# A nanobody against a lipocalin-like protein from Actinomycetes

A loop threonine stood out in this site, which was otherwise built mostly from β-strands. It belonged to the target, a lipocalin-like domain-containing protein from Actinomycetes, and lay beneath CDR3, the third binding loop of a 126-residue nanobody. All structures and binding effects described here were predicted by computation, and none was measured.

Target sequence: MNRDDFVGIWIHSHEESRDGAQVFRPEAYPFPPSRGRTSFTLRADGSALTGQPGPDDRGTTADGSWRLDGTVLALRSPGGTARYEVLAADAKHLELRPA

Starting nanobody: QVQLQESGGGLVQAGGSLRLSCAASGRTSSISRMGWYRQAPGKEREFVATISRDGSTYYADSVKGRFTISRDNAKNTVYLQMNSLKPEDTAVYYCAAGDGNDDNWILFPFFGVKYWGQGTQVTVSS

Numbering ran sequentially along each chain, without an antibody scheme.

In the starting design, the binder's Asn104, Leu107 and Phe108 all rested against that threonine, Thr38. Binder Phe108 also reached a hydrophobic patch formed by the target's Phe24, Phe40, Leu75 and Tyr84. Further along CDR3, Pro109 and Phe110 covered target Gly79 to Ala82, while Phe111 lay across target Ala48, Leu49, Thr50, Asp63 and Leu75. From the nanobody framework, Glu44 formed a salt bridge with target Arg83, and Trp116 leaned on target Gly79.

## Beside target His12 and Thr38

Step 1 made the swap D103E in CDR3. All told, the variant was predicted to bind the target far more strongly than the start. Binder Asp103 had made no lasting contact, whereas Glu103 hydrogen-bonded to target His12 and Thr38 and packed against both. Glutamate carries the same charge on a side chain one methylene longer, so extra reach was the likely explanation. Nearby, binder Phe108 traded target Tyr84 for Thr50, and binder Phe110 gained target Ala82. This variant became the running best.

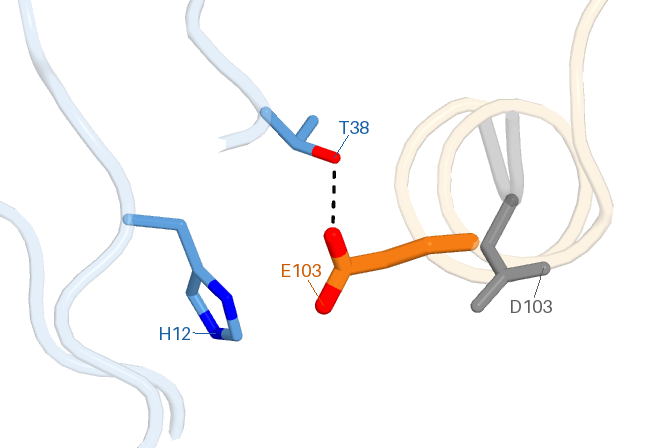
The D103E swap beside target His12 and Thr38, with the old side chain in gray, the new one in orange and target residues in blue. Here and below, any dashes link polar atoms that lie close in one sampled model; the text follows the consensus of the predictions, so the two can differ.

## Along target Gly79 to Ala82

In step 2 it was F110H that was evaluated, and the result was a far looser predicted binder than the running best. Binder Phe110 had lain over target Gly79, Gly80, Thr81 and Ala82, but the histidine variant could not be placed reliably. Glycines leave the backbone exposed for a flat ring to rest on, and the smaller, more polar imidazole probably suited that surface less well. Phe110 stayed.

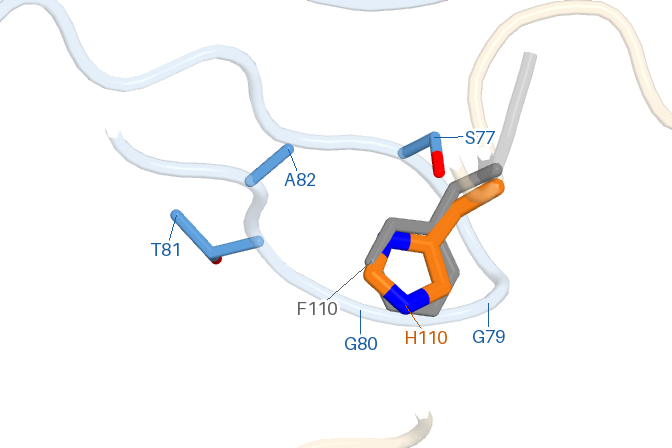
The F110H swap with target Ser77 and Gly79 to Ala82.

Step 3 combined N104I and F110I, a variant expected to bind much less tightly than the running best. Binder Asn104 had been hydrogen-bonding to target Thr38, which an isoleucine side chain cannot do, and the branched isoleucine at 110 offered no flat face to the target's glycines. Either swap could have been responsible, and no dependable bound structure emerged to tell them apart. Both were dropped.

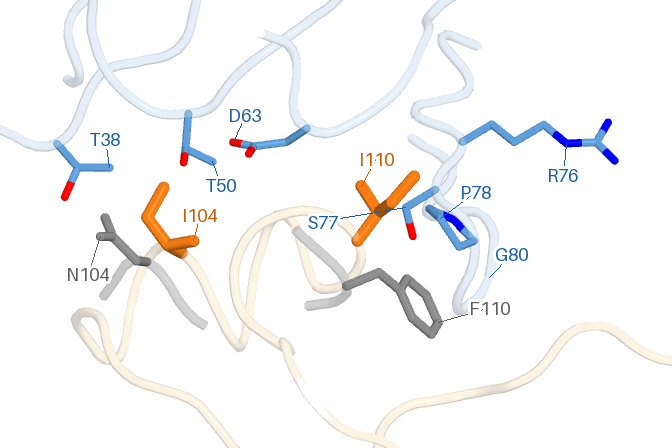
The N104I and F110I variant laid onto the earlier design's pose, near target Thr38, Thr50, Ser77 and Gly80.

Step 4 put glutamine at the same positions, N104Q and F110Q. For predicted binding, the pair was very harmful. Binder Gln104 packed against target Thr38 and Thr50, its hydrogen bond now going to Thr50, and binder Asn101 picked up a bond to Thr38. Binder Gln110 made a backbone hydrogen bond with target Ser77 and still covered the glycines, but it left Thr81 and Ala82. Binder Pro109 also lost target Ala82. The new polar contacts apparently did not repay the lost packing, and neither swap was kept.

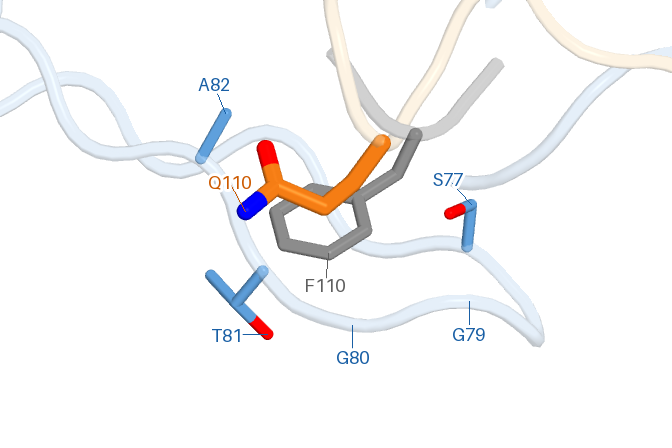
The F110Q swap with target Ser77, Gly79, Gly80, Thr81 and Ala82.

## Between target His12, Gln22 and Thr38

Step 5 tried L107I in CDR3, and the variant's modelled grip on the target loosened sharply. Like the leucine, binder Ile107 touched target His12 and Gln22 and made a backbone hydrogen bond to Tyr84, but it no longer reached Thr38. Binder Glu103 also lost its hold on Thr38, and binder Phe108 shifted from target Thr50 back to Tyr84. Moving the side-chain branch closer to the backbone seemed enough to unsettle the neighbouring contacts. Leu107 stayed.

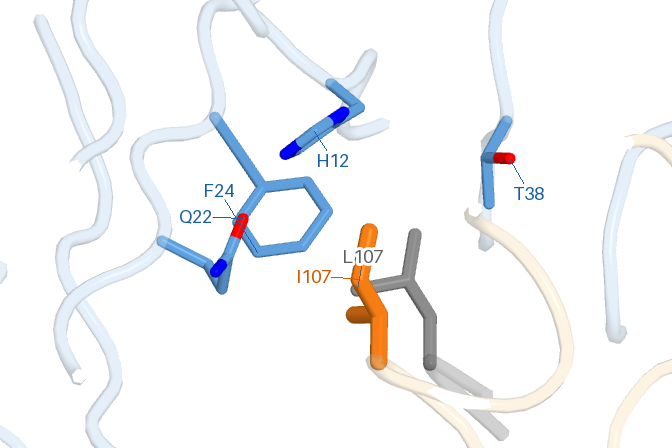
The L107I swap among target His12, Gln22, Phe24 and Thr38.

Step 6 tried L107F. All told, this variant was computed to bind far more weakly than the running best. Leucine had fitted against target His12, Gln22 and Thr38, while phenylalanine yielded no trustworthy placement. Its larger, rigid ring may have been too bulky for the space, and the swap was set aside.

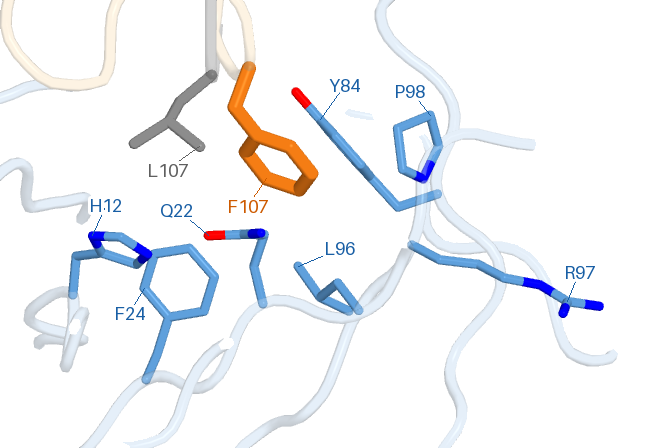
The L107F swap with target residues including His12, Gln22, Phe24 and Tyr84.

## Across the CDR3 contact face

In step 7 it was P109E with F110Y that was evaluated, and the outcome was a much looser predicted binder than the running best. Binder Pro109 had sat on target Ala82, beside Phe110, and the new contacts could not be established. Glutamate removed proline's backbone restraint and brought a charge to a nonpolar contact, while tyrosine added a hydroxyl needing room and a partner. Either could have disturbed the fit, and neither was carried forward.

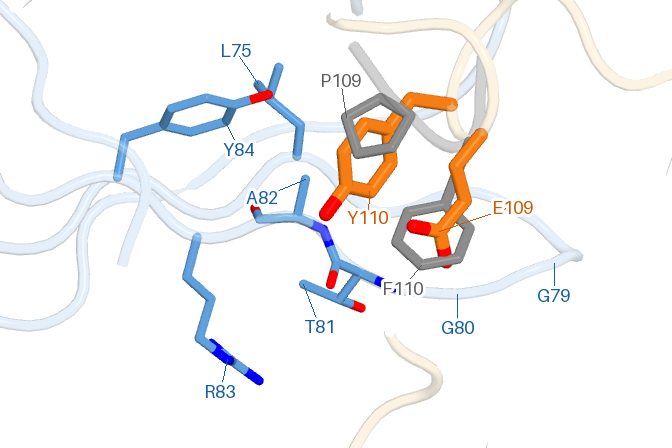
The P109E and F110Y variant laid onto the earlier design's pose, with target Leu75 and Gly79 to Tyr84.

Step 8 paired F108Y with F111H, and the variant was expected to bind far less tightly than the running best. Binder Phe108 had nestled among target Phe24, Thr38, Phe40, Thr50 and Leu75. Binder Phe111 had covered the adjoining strand surface, including target Ala48 to Thr50, Gly64 and Leu75. No convincing complex was obtained after the swaps. Both made a ring more polar, which plausibly raised the cost of burying it, though their effects were not separated. Both phenylalanines stayed.

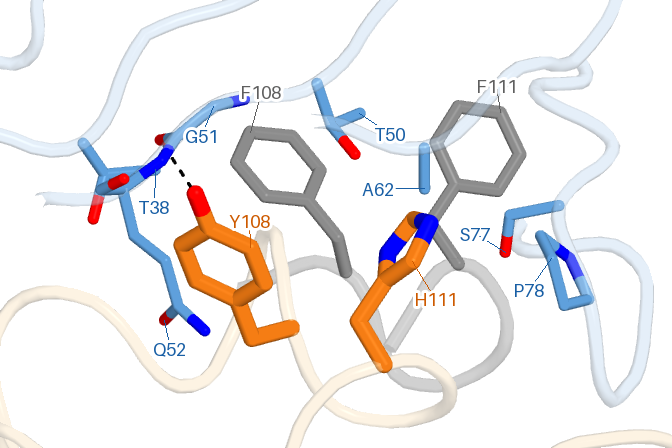
The F108Y and F111H swaps with target residues including Thr38, Thr50, Gln52 and Ser77.

Step 9 joined E103N to F110H. For computed binding, the combination was severely harmful, and it was discarded. The binder's position on the target was left uncertain. Asparagine lacked the reach and charge that Glu103 had brought to target His12 and Thr38, but F110H alone had already caused a large predicted loss, so little could be concluded about E103N.

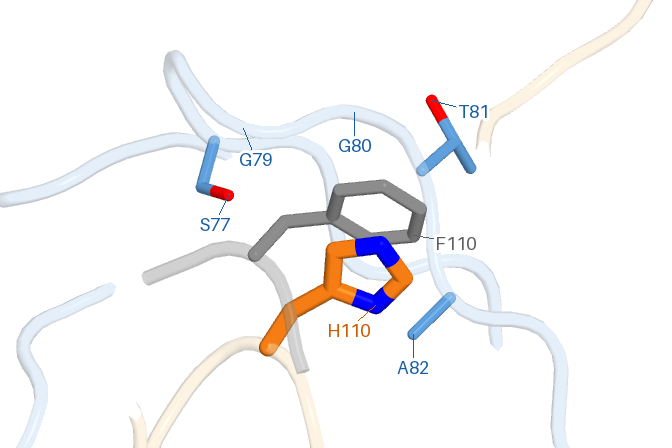
The F110H swap of this pair, beside target Ser77 and Gly79 to Ala82.

Step 10 made the swap L107W, and the predicted grip loosened greatly. Leucine's contacts with target His12, Gln22 and Thr38 gave way to a complex too uncertain to interpret. Together with the isoleucine and phenylalanine results, this suggested that binder position 107 depended on leucine's size and shape, and that hydrophobicity alone was insufficient. The running best was unchanged.

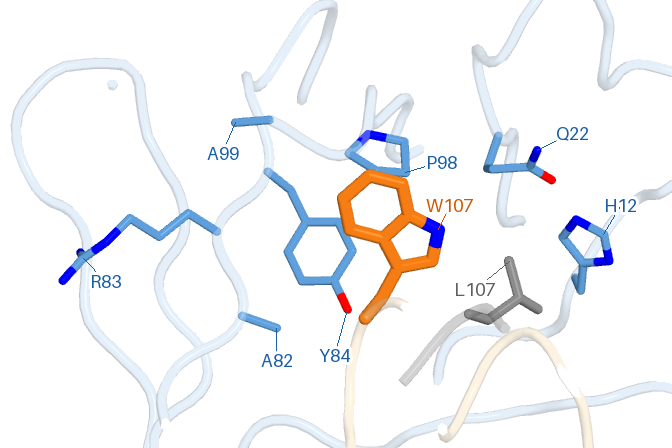
The L107W variant laid onto the earlier design's pose, near target His12, Gln22, Ala82 and Tyr84.

Step 11 combined E103G and F110M. All told, the variant was modelled as binding much more weakly, and it had no well-defined position on the target. Glycine removed the side chain that had bonded to target His12 and Thr38, and methionine put a flexible chain in place of the ring over target Gly79 to Ala82. Both losses could have contributed, and the pair was rejected.

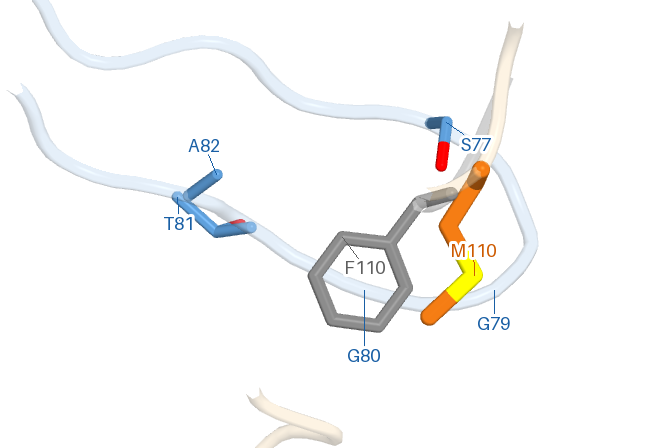
The F110M swap with target Ser77 and the Gly79 to Ala82 stretch.

## The rim near target Thr38 and Thr50

In step 12 it was D99R with N101S, both in CDR3, that was evaluated, and the result was a tighter predicted binder than the running best. Binder position 99 made no steady contact as either aspartate or arginine. Binder Asn101 had made none either, and Ser101 only grazed target Thr38. These contacts did not explain the gain, although a change in charge or loop conformation was possible. Both swaps entered the running best, alongside D103E.

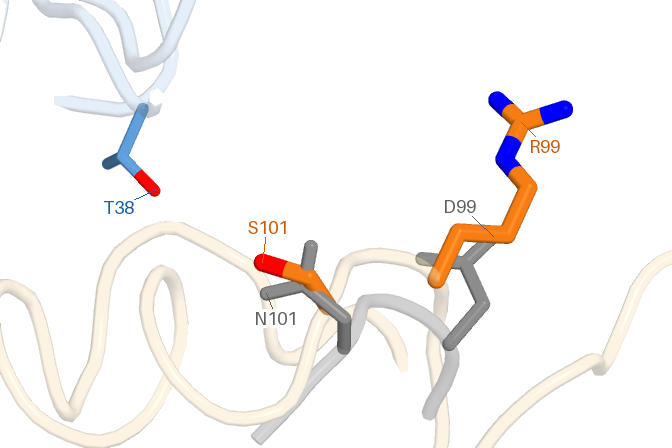
The D99R and N101S swaps with target Thr38.

Step 13 paired D54G in CDR2 with N104S in CDR3, and the variant was expected to bind more tightly than the running best. Binder position 54 had no lasting target contact before or after. Binder Asn104, which by then rested on target Thr50, became a serine that merely brushed Thr38 and Thr50. Again the contacts offered no clear reason. This step and the previous one each removed an aspartate, so reduced negative charge may have helped, but no variant isolated that effect. Both swaps were carried forward.

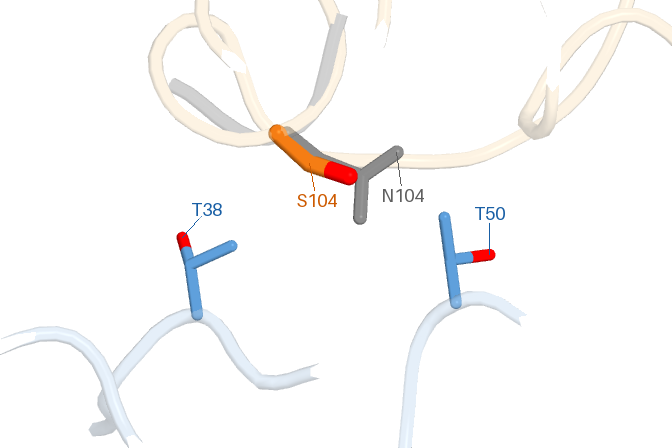
The N104S swap beside target Thr38 and Thr50.

## The surfaces under binder Phe108 and Phe110

Step 14 tried S104Q with F108L. For predicted binding, the pair was harmful. Binder Gln104 touched target Thr38 and Thr50 as lightly as serine had. Binder Leu108 kept target Thr38 and Phe40 but lost Phe24, Thr50 and Leu75, and binder Phe111 came away from target Gly64. Framework Arg45 gained a hydrogen bond to the backbone of target Gly79. A less completely covered hydrophobic patch seemed the likeliest cause, though F108L was never tried alone. Neither swap was kept.

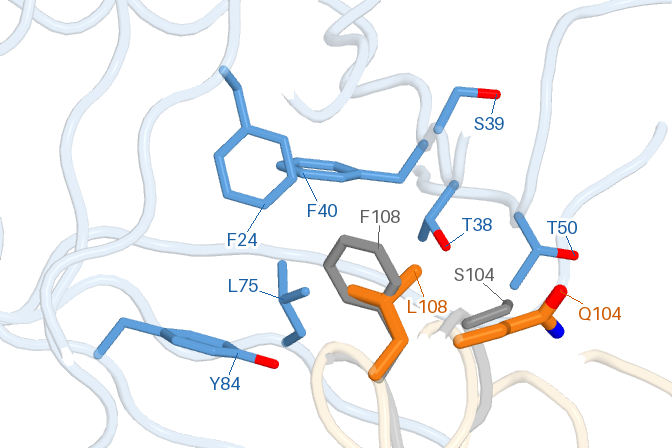
The S104Q and F108L swaps with target residues including Phe24, Thr38, Phe40, Thr50 and Leu75.

Step 15 made the swap F110L, and the computed grip on the target loosened markedly. Binder Leu110 stayed over target Gly79 and Gly80 and formed a backbone hydrogen bond with Ser77, but it gave up Thr81 and Ala82. Glutamine had shown the same pattern, so the shortfall probably lay in shape as well as polarity: neither side chain spanned the stretch as the phenyl ring did. Phe110 was retained.

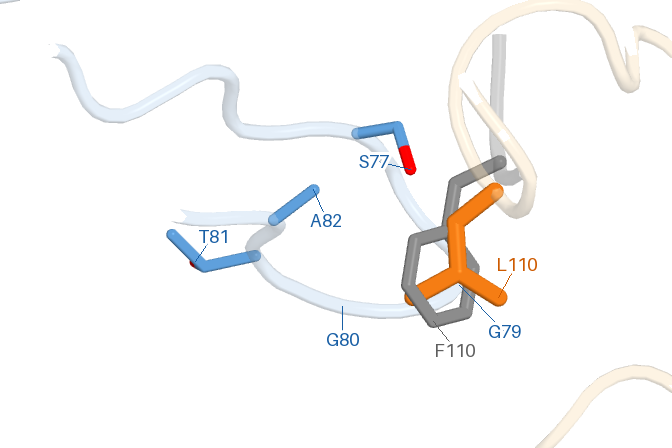
The F110L swap with target Ser77, Gly79, Gly80, Thr81 and Ala82.

Step 16 combined S104E and F108L. All told, the variant was predicted to bind far more weakly than the running best. Where serine had made only glancing contact, binder Glu104 packed against target Thr38 and Thr50 and formed a backbone hydrogen bond with Thr38. Binder Glu103 also gained a bond to that threonine's backbone, but Leu108 again held only target Thr38 and Phe40. The variant differed from that of step 14 only in having glutamate for glutamine, so the larger loss may have reflected the cost of a second negative charge beside Glu103. It was not kept.

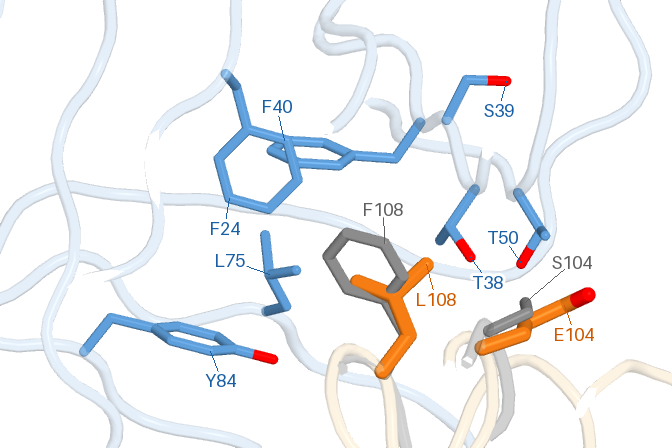
The S104E and F108L swaps with target residues including Phe24, Thr38, Phe40, Thr50 and Leu75.

## The whole interface

The best design overall came from step 13 and carried D54G, D99R, N101S, D103E and N104S. It was predicted to bind far better than the start, and its interface was modelled with confidence.

Final nanobody: QVQLQESGGGLVQAGGSLRLSCAASGRTSSISRMGWYRQAPGKEREFVATISRGGSTYYADSVKGRFTISRDNAKNTVYLQMNSLKPEDTAVYYCAAGRGSDESWILFPFFGVKYWGQGTQVTVSS

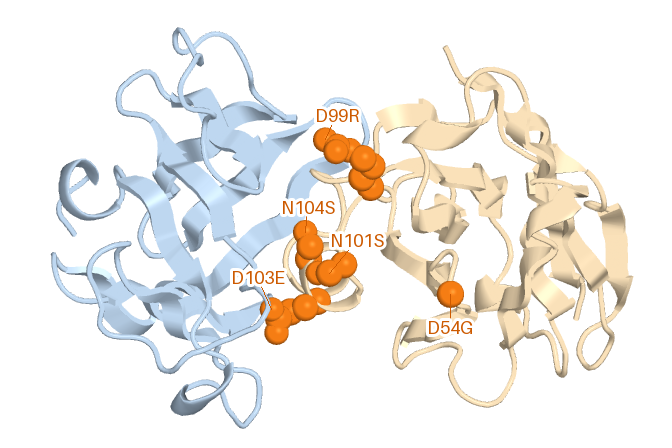
The whole final complex, with the target in pale blue, the binder in pale orange and the side chains that differ from the start as orange spheres.

The predictions favored a binder whose CDR3 laid a closely fitted hydrophobic run, Leu107 to Phe111, across the target's strands, with a glutamate at 103 long enough to hydrogen-bond to target His12 and Thr38. Single swaps gave the clearest support to that glutamate, to leucine at 107, and to phenylalanine at 110 over target Gly79 to Ala82. Binder Phe108, Pro109 and Phe111 also appeared worth keeping, though they were changed only in paired swaps. Framework Glu44 and Trp116 retained their contacts with target Arg83 and Gly79 and were never varied.

Outside that core, the predictions favored small serines at binder positions 101 and 104, together with glycine at 54 and arginine at 99 in place of aspartates, again on paired evidence only. They disfavored β-branched or aromatic side chains at 107, smaller or more polar replacements for the phenylalanines, and probably an acid at 104. Wherever an aromatic ring's packing was lost, added hydrogen bonds did not restore predicted binding.